# Mutations in an antibody Fv against a bacterial nucleotidyltransferase domain protein

The target is a bacterial polymerase beta nucleotidyltransferase domain-containing protein.

Target sequence: MQRLLTENIDRIRALCISYNVKSLFAFGSVCTDRFNEESDVDLLISFNPMEYGEYADTYFELAEKFENLLHRPVDLVTDKSLSNPYFIESINQTKTLIYGA

Starting Fv, with its heavy (HC) and light (LC) chains each numbered sequentially: VH: QVQLVQSGAEVKKPGSSVKVSCKASGGKLRKYAIHWVRQAPGQGLEWMGIIIPILDNRYYNQRFKGRVTITADESTSTAYMELSSLRSEDTAVYYCAREPIGADLVGAKTVWGQGTLVTVSS VL: DIVMTQTPLSLSVTPGQPASISCRSSQSLVDDNGITLLHWYLQKPGQSPQLLIYEASNLASGVPDRFSGSGSGTDFTLKISRVEAEDVGVYYCMQILKVPATFGQGTKLEIK

A model of the two together, with the target as the first chain:
Amino acid sequence: MQRLLTENIDRIRALCISYNVKSLFAFGSVCTDRFNEESDVDLLISFNPMEYGEYADTYFELAEKFENLLHRPVDLVTDKSLSNPYFIESINQTKTLIYGA
Amino acid sequence: QVQLVQSGAEVKKPGSSVKVSCKASGGKLRKYAIHWVRQAPGQGLEWMGIIIPILDNRYYNQRFKGRVTITADESTSTAYMELSSLRSEDTAVYYCAREPIGADLVGAKTVWGQGTLVTVSS
Amino acid sequence: DIVMTQTPLSLSVTPGQPASISCRSSQSLVDDNGITLLHWYLQKPGQSPQLLIYEASNLASGVPDRFSGSGSGTDFTLKISRVEAEDVGVYYCMQILKVPATFGQGTKLEIK
């Protein structure tokens, strides 16, 4: 796990608690030696149950909070939006847990 | 609007290789899966493989027995498919298709390239 | 490999009449999350394939609502409520559940 994430881990976890996150994983280049100063931070997120309208606001606010915290573009991907089985299989092999079960 | 622009038609001899490019204009490949599909003259569609650039991962149709290599260059928003040890049976139109991996709800705009005719003749 | 079987392989329809195309898979296309990984494409003459229906029943963006998809498990149907001249081409079903992804043989739709 990249130093960018480990140095901010307590703040990341505090945001997850505040925004009703069930689980958060890192994936993509941030989990590899290919990560550099121009790389986006790719995160896979699942939320605990909430009202539909609350969900959209929570998603966008949290994405902004992560970008402000990490000083990087953040791609916040929800597991509910995944439909490509090849992507799902591949990400499950490479993801790293940040928060949750 | 995003378009996938493929390289031009090629005529190849048996035993050689071909590398077809697929460039995303006005967009990026990073958050997508790129499929490669071919169609022999008068025939149906045959899936060749897929690349998922964000994870640097690939899956291939085993019917090609390792003759297919699929790559992507994120800096140029271009995917490539290389088919080696060409045979006359490999004469086909080769397509790339870009599929979103998530984040975008649409079922989404799967976009296809215009196709690249590869003719293998002795 | 999952075998996809389409029937009929050719269909000739009077304009304004309904059309129905069947696709059967050699095994279930439902994934662990209950999503059916079956798509329908139309390839018009001289063109690249275009997505019509994704995940068995969802209409792709920009596709007229006279197209619909149904089915689950191994048996799937594409219906056109009222065939128009622009619907001419070859229709393919495709599964993406297992590597390799596979297509049906295609169904050629013509206007009488």

All structures and binding changes here are computed rather than measured, reflecting how a structure prediction model rates each variant's interface.

## Design 1: HC Y59→Q

Q: What happens when HC Y59, in CDR-H2, becomes glutamine?

A: The mutation is expected to hurt binding. Tyrosine rests against Y86 in a target helix, whereas the glutamine variant cannot be placed reliably. A flexible amide is probably a poor substitute for the ring. The starting Fv remains the running best.

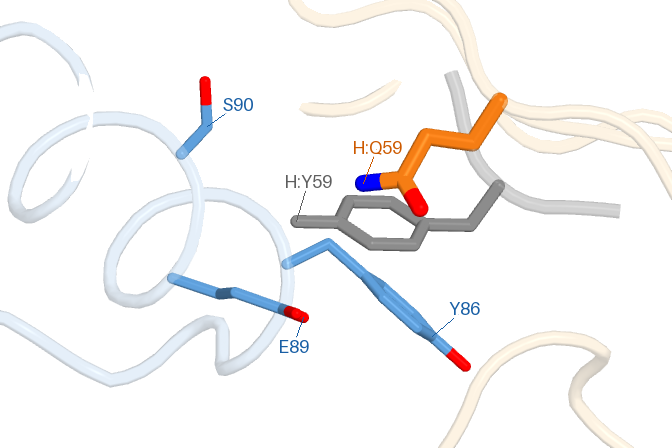
HC Y59→Q near target Y86, E89 and S90, with the old side chain gray, the new one orange and target residues blue. Here and below, any dashes link polar atoms that lie close in one sampled model; the text follows the consensus of the predictions, so the two can differ.

## Design 2: LC V99→E

Q: How does glutamate compare with LC V99 in CDR-L3?

A: This design is expected to be a stronger binder and becomes the running best. Both side chains lie against target Y86. Elsewhere, the hydrogen bond from HC A103 to target S81 now joins their backbones, and LC I96 loses its backbone bond to target Y86. Glutamate may suit a partly exposed site, with its carbons against the ring and its charge in water.

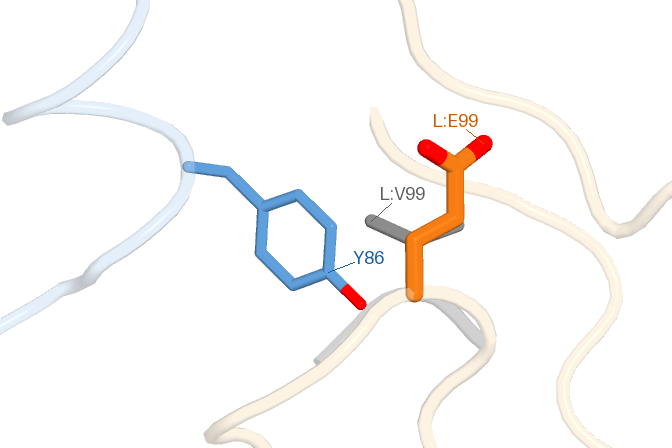
LC V99→E beside target Y86.

## Design 3: LC I96→T

Q: What does threonine do in place of LC I96, also in CDR-L3?

A: It is expected to hurt badly and is dropped. Isoleucine sits against target P85, and with threonine no dependable complex emerges. The nonpolar proline ring likely needs a larger, greasier partner.

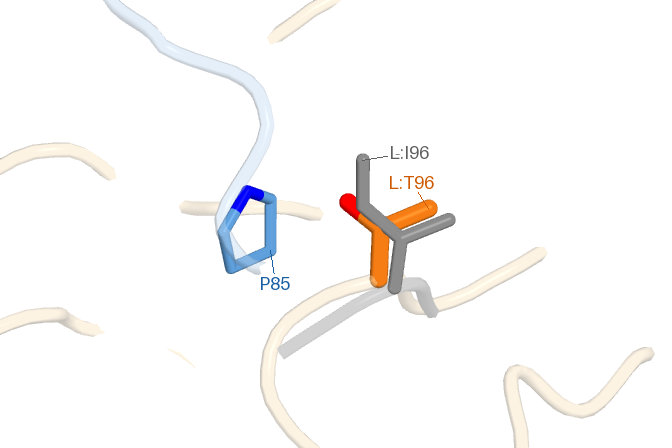
LC I96→T overlaid on the earlier design's pose, with target P85.

## Design 4: LC E55→T

Q: In CDR-L2, what follows when LC E55 becomes threonine?

A: A weaker binder is expected, so glutamate stays. It hydrogen-bonds to S83 in a target loop, while the variant's placement is uncertain. Threonine can form hydrogen bonds too, but may be too short to reach.

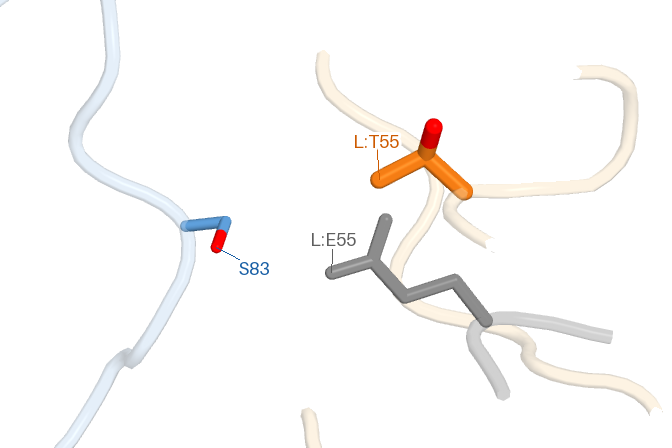
LC E55→T near target S83.

## Design 5: LC E99→L

Q: How does leucine fare in place of LC E99 in CDR-L3?

A: This design is expected to be a much weaker binder, and glutamate is kept. LC E99 leans on target Y86, but the leucine variant has no well-defined position on the target. With valine also ranking below glutamate, the site seems to favor a polar tip or an unbranched chain.

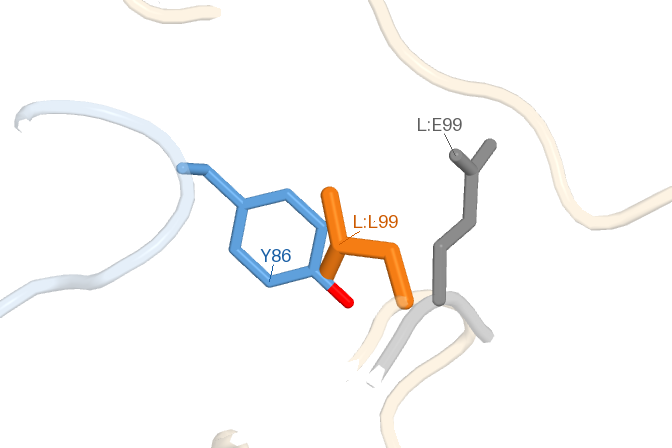
LC E99→L laid onto the earlier design's pose, beside target Y86.

## Design 6: HC Y59→T

Q: What if HC Y59 in CDR-H2 becomes threonine?

A: The change is expected to hurt and is set aside. In the running best, tyrosine spans target Y86, E89 and S90. The variant's contacts are uncertain, but so small a side chain probably cannot cover that stretch of helix.

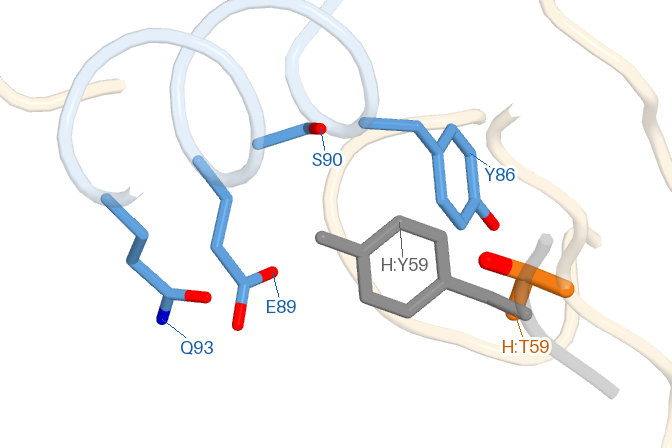
HC Y59→T with target Y86, E89, S90 and Q93.

## Design 7: HC Y59→F

Q: What is the effect of phenylalanine at the same position?

A: Binding is expected to be about the same, and the running best keeps tyrosine. Phenylalanine still meets target Y86 and E89, though not S90, and LC L37 picks up a contact with target S83. Alongside glutamine and threonine, this suggests that the ring matters and the hydroxyl is dispensable.

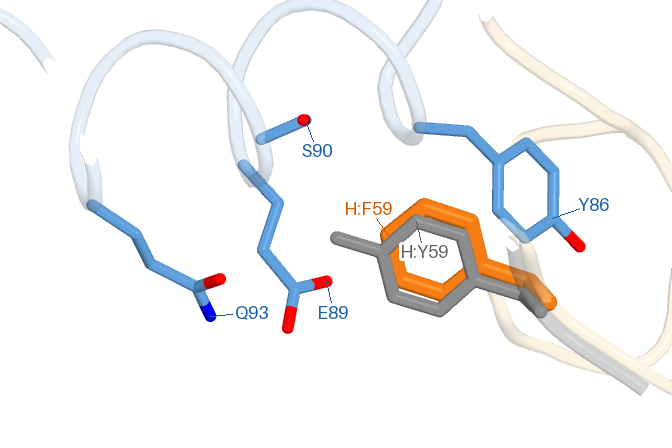
HC Y59→F with target Y86, E89, S90 and Q93.

## Design 8: HC I50→V

Q: What comes of exchanging HC I50, in CDR-H2, for valine?

A: A far weaker binder is expected, so isoleucine remains. It presses against target Y86, and the valine variant cannot be positioned with confidence. Valine is just one carbon smaller, which suggests that the fit around this ring has little slack.

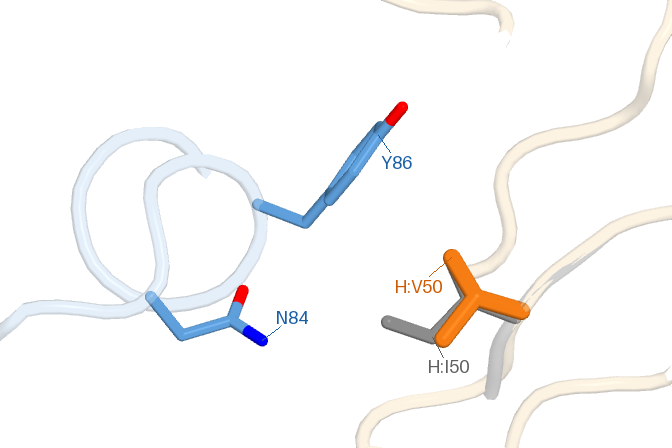
HC I50→V superimposed on the earlier design's pose, with target N84 and Y86.

## Design 9: HC A33→L

Q: In CDR-H1, how does leucine compare with HC A33?

A: It is expected to help greatly, and joins LC V99→E in the running best. Alanine only grazes target N84, while leucine settles against both N84 and F87. HC I54 also gains contact with target F87, although HC K31 and HC N57 stop packing against target D75 and S90, respectively. Leucine probably fills a gap where the target's loop enters the helix.

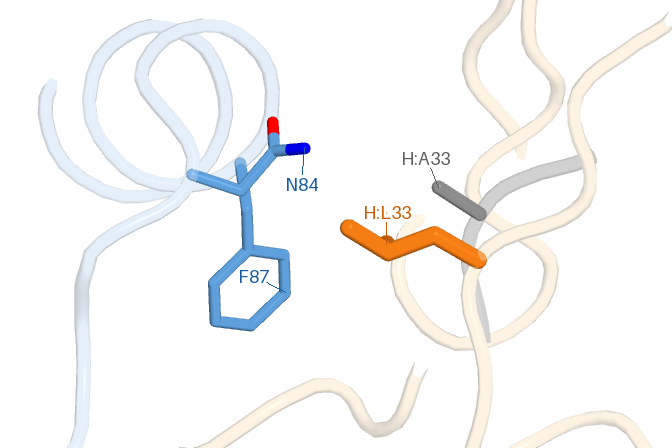
HC A33→L beside target N84 and F87.

## Design 10: HC L33→D

Q: What happens with aspartate at this CDR-H1 position?

A: The design is expected to be a weaker binder, so leucine is retained. Aspartate hydrogen-bonds to target N84 but gives up leucine's packing with N84 and F87. HC E99 also loses its packing against target N84, while HC N57 and LC I96 gain contacts with target S90 and Y86. The new bond apparently does not repay the lost nonpolar cover.

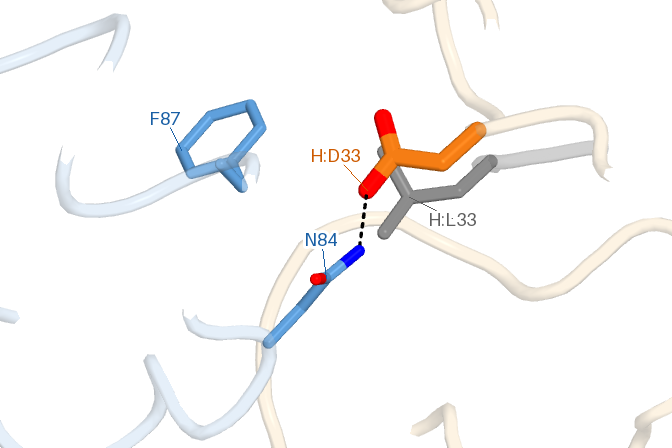
HC L33→D beside target N84 and F87.

## Design 11: HC E99→L

Q: What does leucine do in place of HC E99 in CDR-H3?

A: It is expected to hurt severely and is not carried forward. Glutamate both touches and hydrogen-bonds to target N84, whereas leucine makes no consistent target contact. HC I54 also loses touch with target F87. The asparagine likely needs a polar partner here, which a hydrocarbon side chain cannot be.

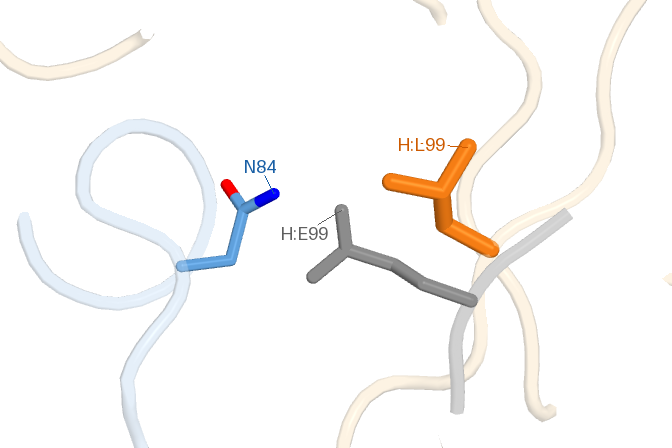
HC E99→L near target N84.

## Design 12: HC L55→A

Q: How does the Fv respond when HC L55, in CDR-H2, becomes alanine?

A: Weaker binding is expected, leaving the running best unchanged. Leucine nestles among target F27, F87, S90 and I91, while alanine merely brushes S90. New contacts appear nearby: HC I54 meets target D75, HC D56 forms a salt bridge with target R34, and HC N57 hydrogen-bonds to target Q93. They seem insufficient to offset vacating a largely hydrophobic patch.

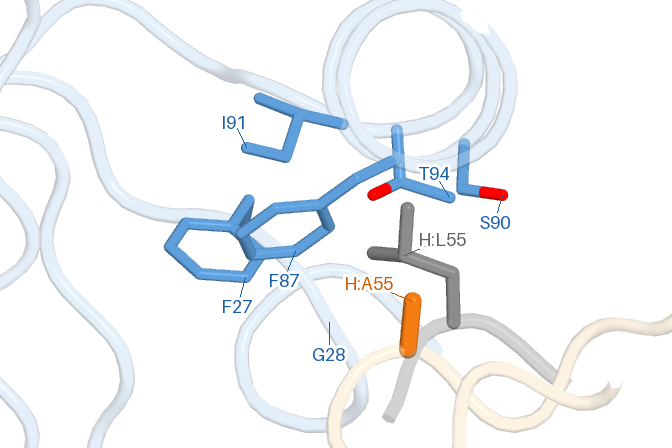
HC L55→A among target F27, G28, F87, S90, I91 and T94.

## Design 13: HC E99→D

Q: In CDR-H3, how does aspartate compare with HC E99?

A: The mutation is expected to hurt, so glutamate stays. Aspartate preserves the hydrogen bond to target N84 but loses the packing, while HC D56 gains packing and a salt bridge with target R34. The penalty is milder than with leucine, suggesting that the bond matters and that glutamate's longer reach suits it better.

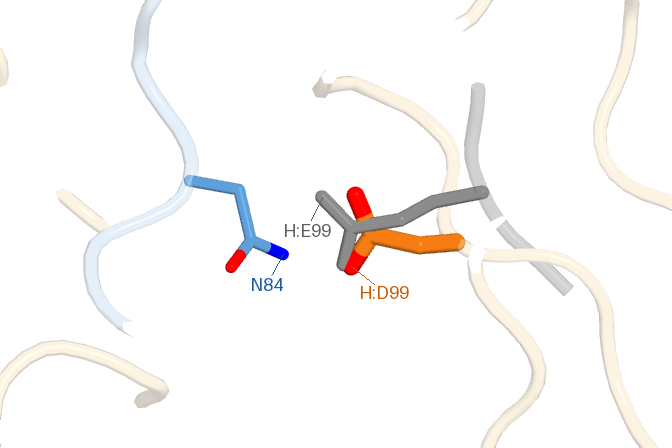
HC E99→D near target N84.

## Design 14: LC K98→E

Q: What does reversing the charge at LC K98, in CDR-L3, do?

A: It is expected to make little difference, and lysine is kept. Either residue only skims target Y86, so the charge here probably plays little part in the interface.

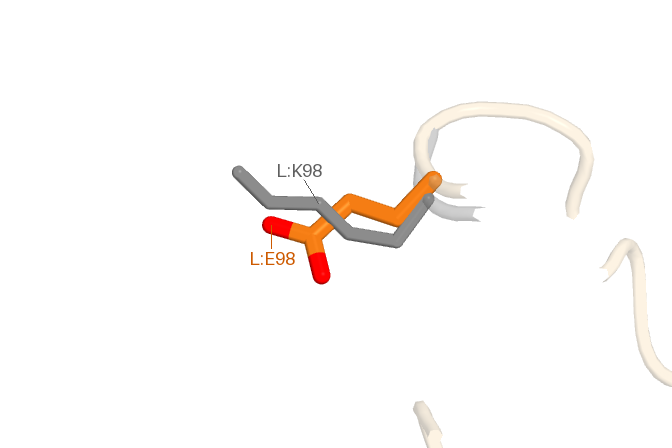
LC K98→E, with no target residue close enough to be drawn.

## Design 15: HC G102→R

Q: What follows when HC G102, in CDR-H3, becomes arginine?

A: A stronger binder is expected, and this design becomes the running best. Glycine lightly touches S81 and L82 in a target loop, and arginine just grazes S81. HC E99 stops packing against target N84 but keeps its hydrogen bond. These contacts do not explain the gain.

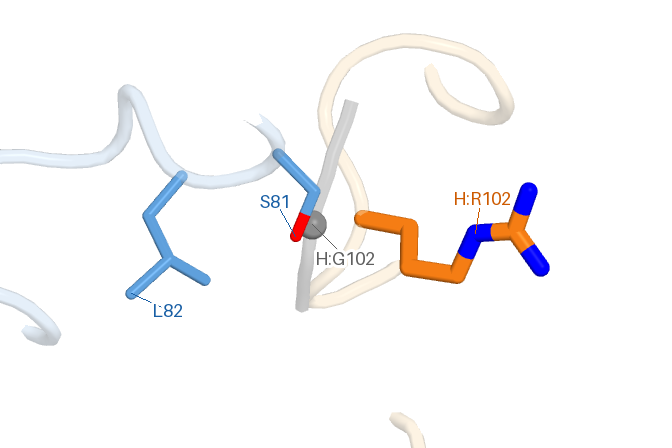
HC G102→R near target S81 and L82.

## Design 16: HC L33→F

Q: How does phenylalanine fare in place of HC L33 in CDR-H1?

A: It is expected to hurt, and leucine stays. In the running best, leucine lies against target F87, while phenylalanine reaches both N84 and F87. The added contact does not account for the result, though the rigid ring may be too bulky for the space.

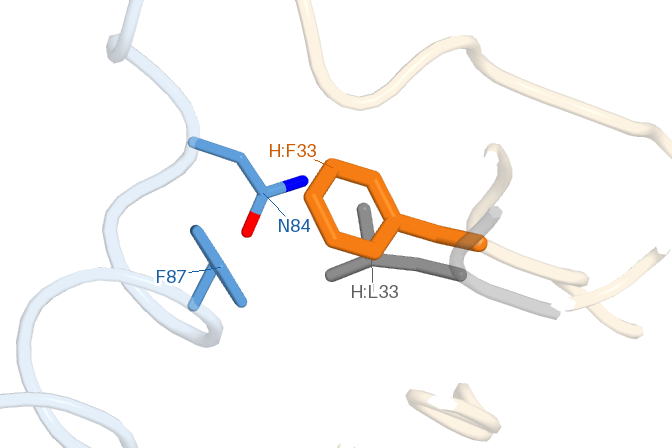
HC L33→F beside target N84 and F87.

## The overall best: LC V99→E, HC A33→L and HC G102→R

Final sequence: VH: QVQLVQSGAEVKKPGSSVKVSCKASGGKLRKYLIHWVRQAPGQGLEWMGIIIPILDNRYYNQRFKGRVTITADESTSTAYMELSSLRSEDTAVYYCAREPIRADLVGAKTVWGQGTLVTVSS VL: DIVMTQTPLSLSVTPGQPASISCRSSQSLVDDNGITLLHWYLQKPGQSPQLLIYEASNLASGVPDRFSGSGSGTDFTLKISRVEAEDVGVYYCMQILKEPATFGQGTKLEIK

This design is expected to be a much stronger binder than the starting Fv, and its interface is predicted with confidence.

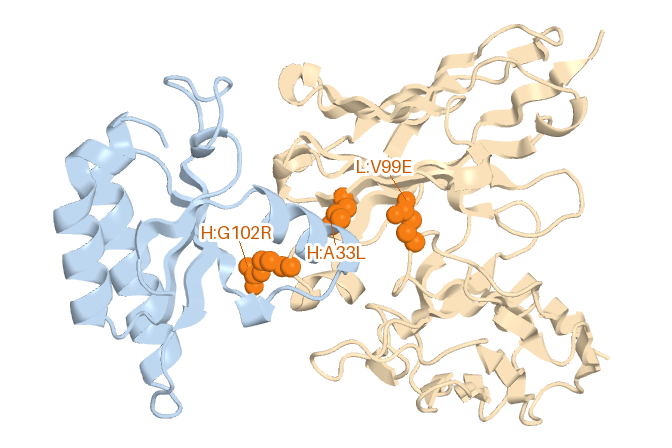
The whole final complex, with the target pale blue, the binder pale orange and the side chains that differ from the start as orange spheres.

## What this target wants from a binder

The predictions favor close nonpolar packing around target P85, Y86 and F87. That means isoleucine at LC 96 and HC 50, an aromatic ring at HC 59, and leucine at HC 33 and HC 55, the latter also reaching target F27 and I91.

In the adjoining loop they favor long polar partners, with HC E99 bonding to target N84 and LC E55 to target S83. Glutamate is also preferred at LC 99 and arginine at HC 102, for less clear reasons, while LC 98 accepts either charge. HC R30 forms modelled salt bridges with target D40, D42 and D75, and HC K31 with D75, but no mutation tests them.

The predictions argue against shrinking the packing residues or making them polar, shortening the hydrogen-bonding glutamates, placing leucine at position 99 of either chain, and enlarging HC L33 to phenylalanine.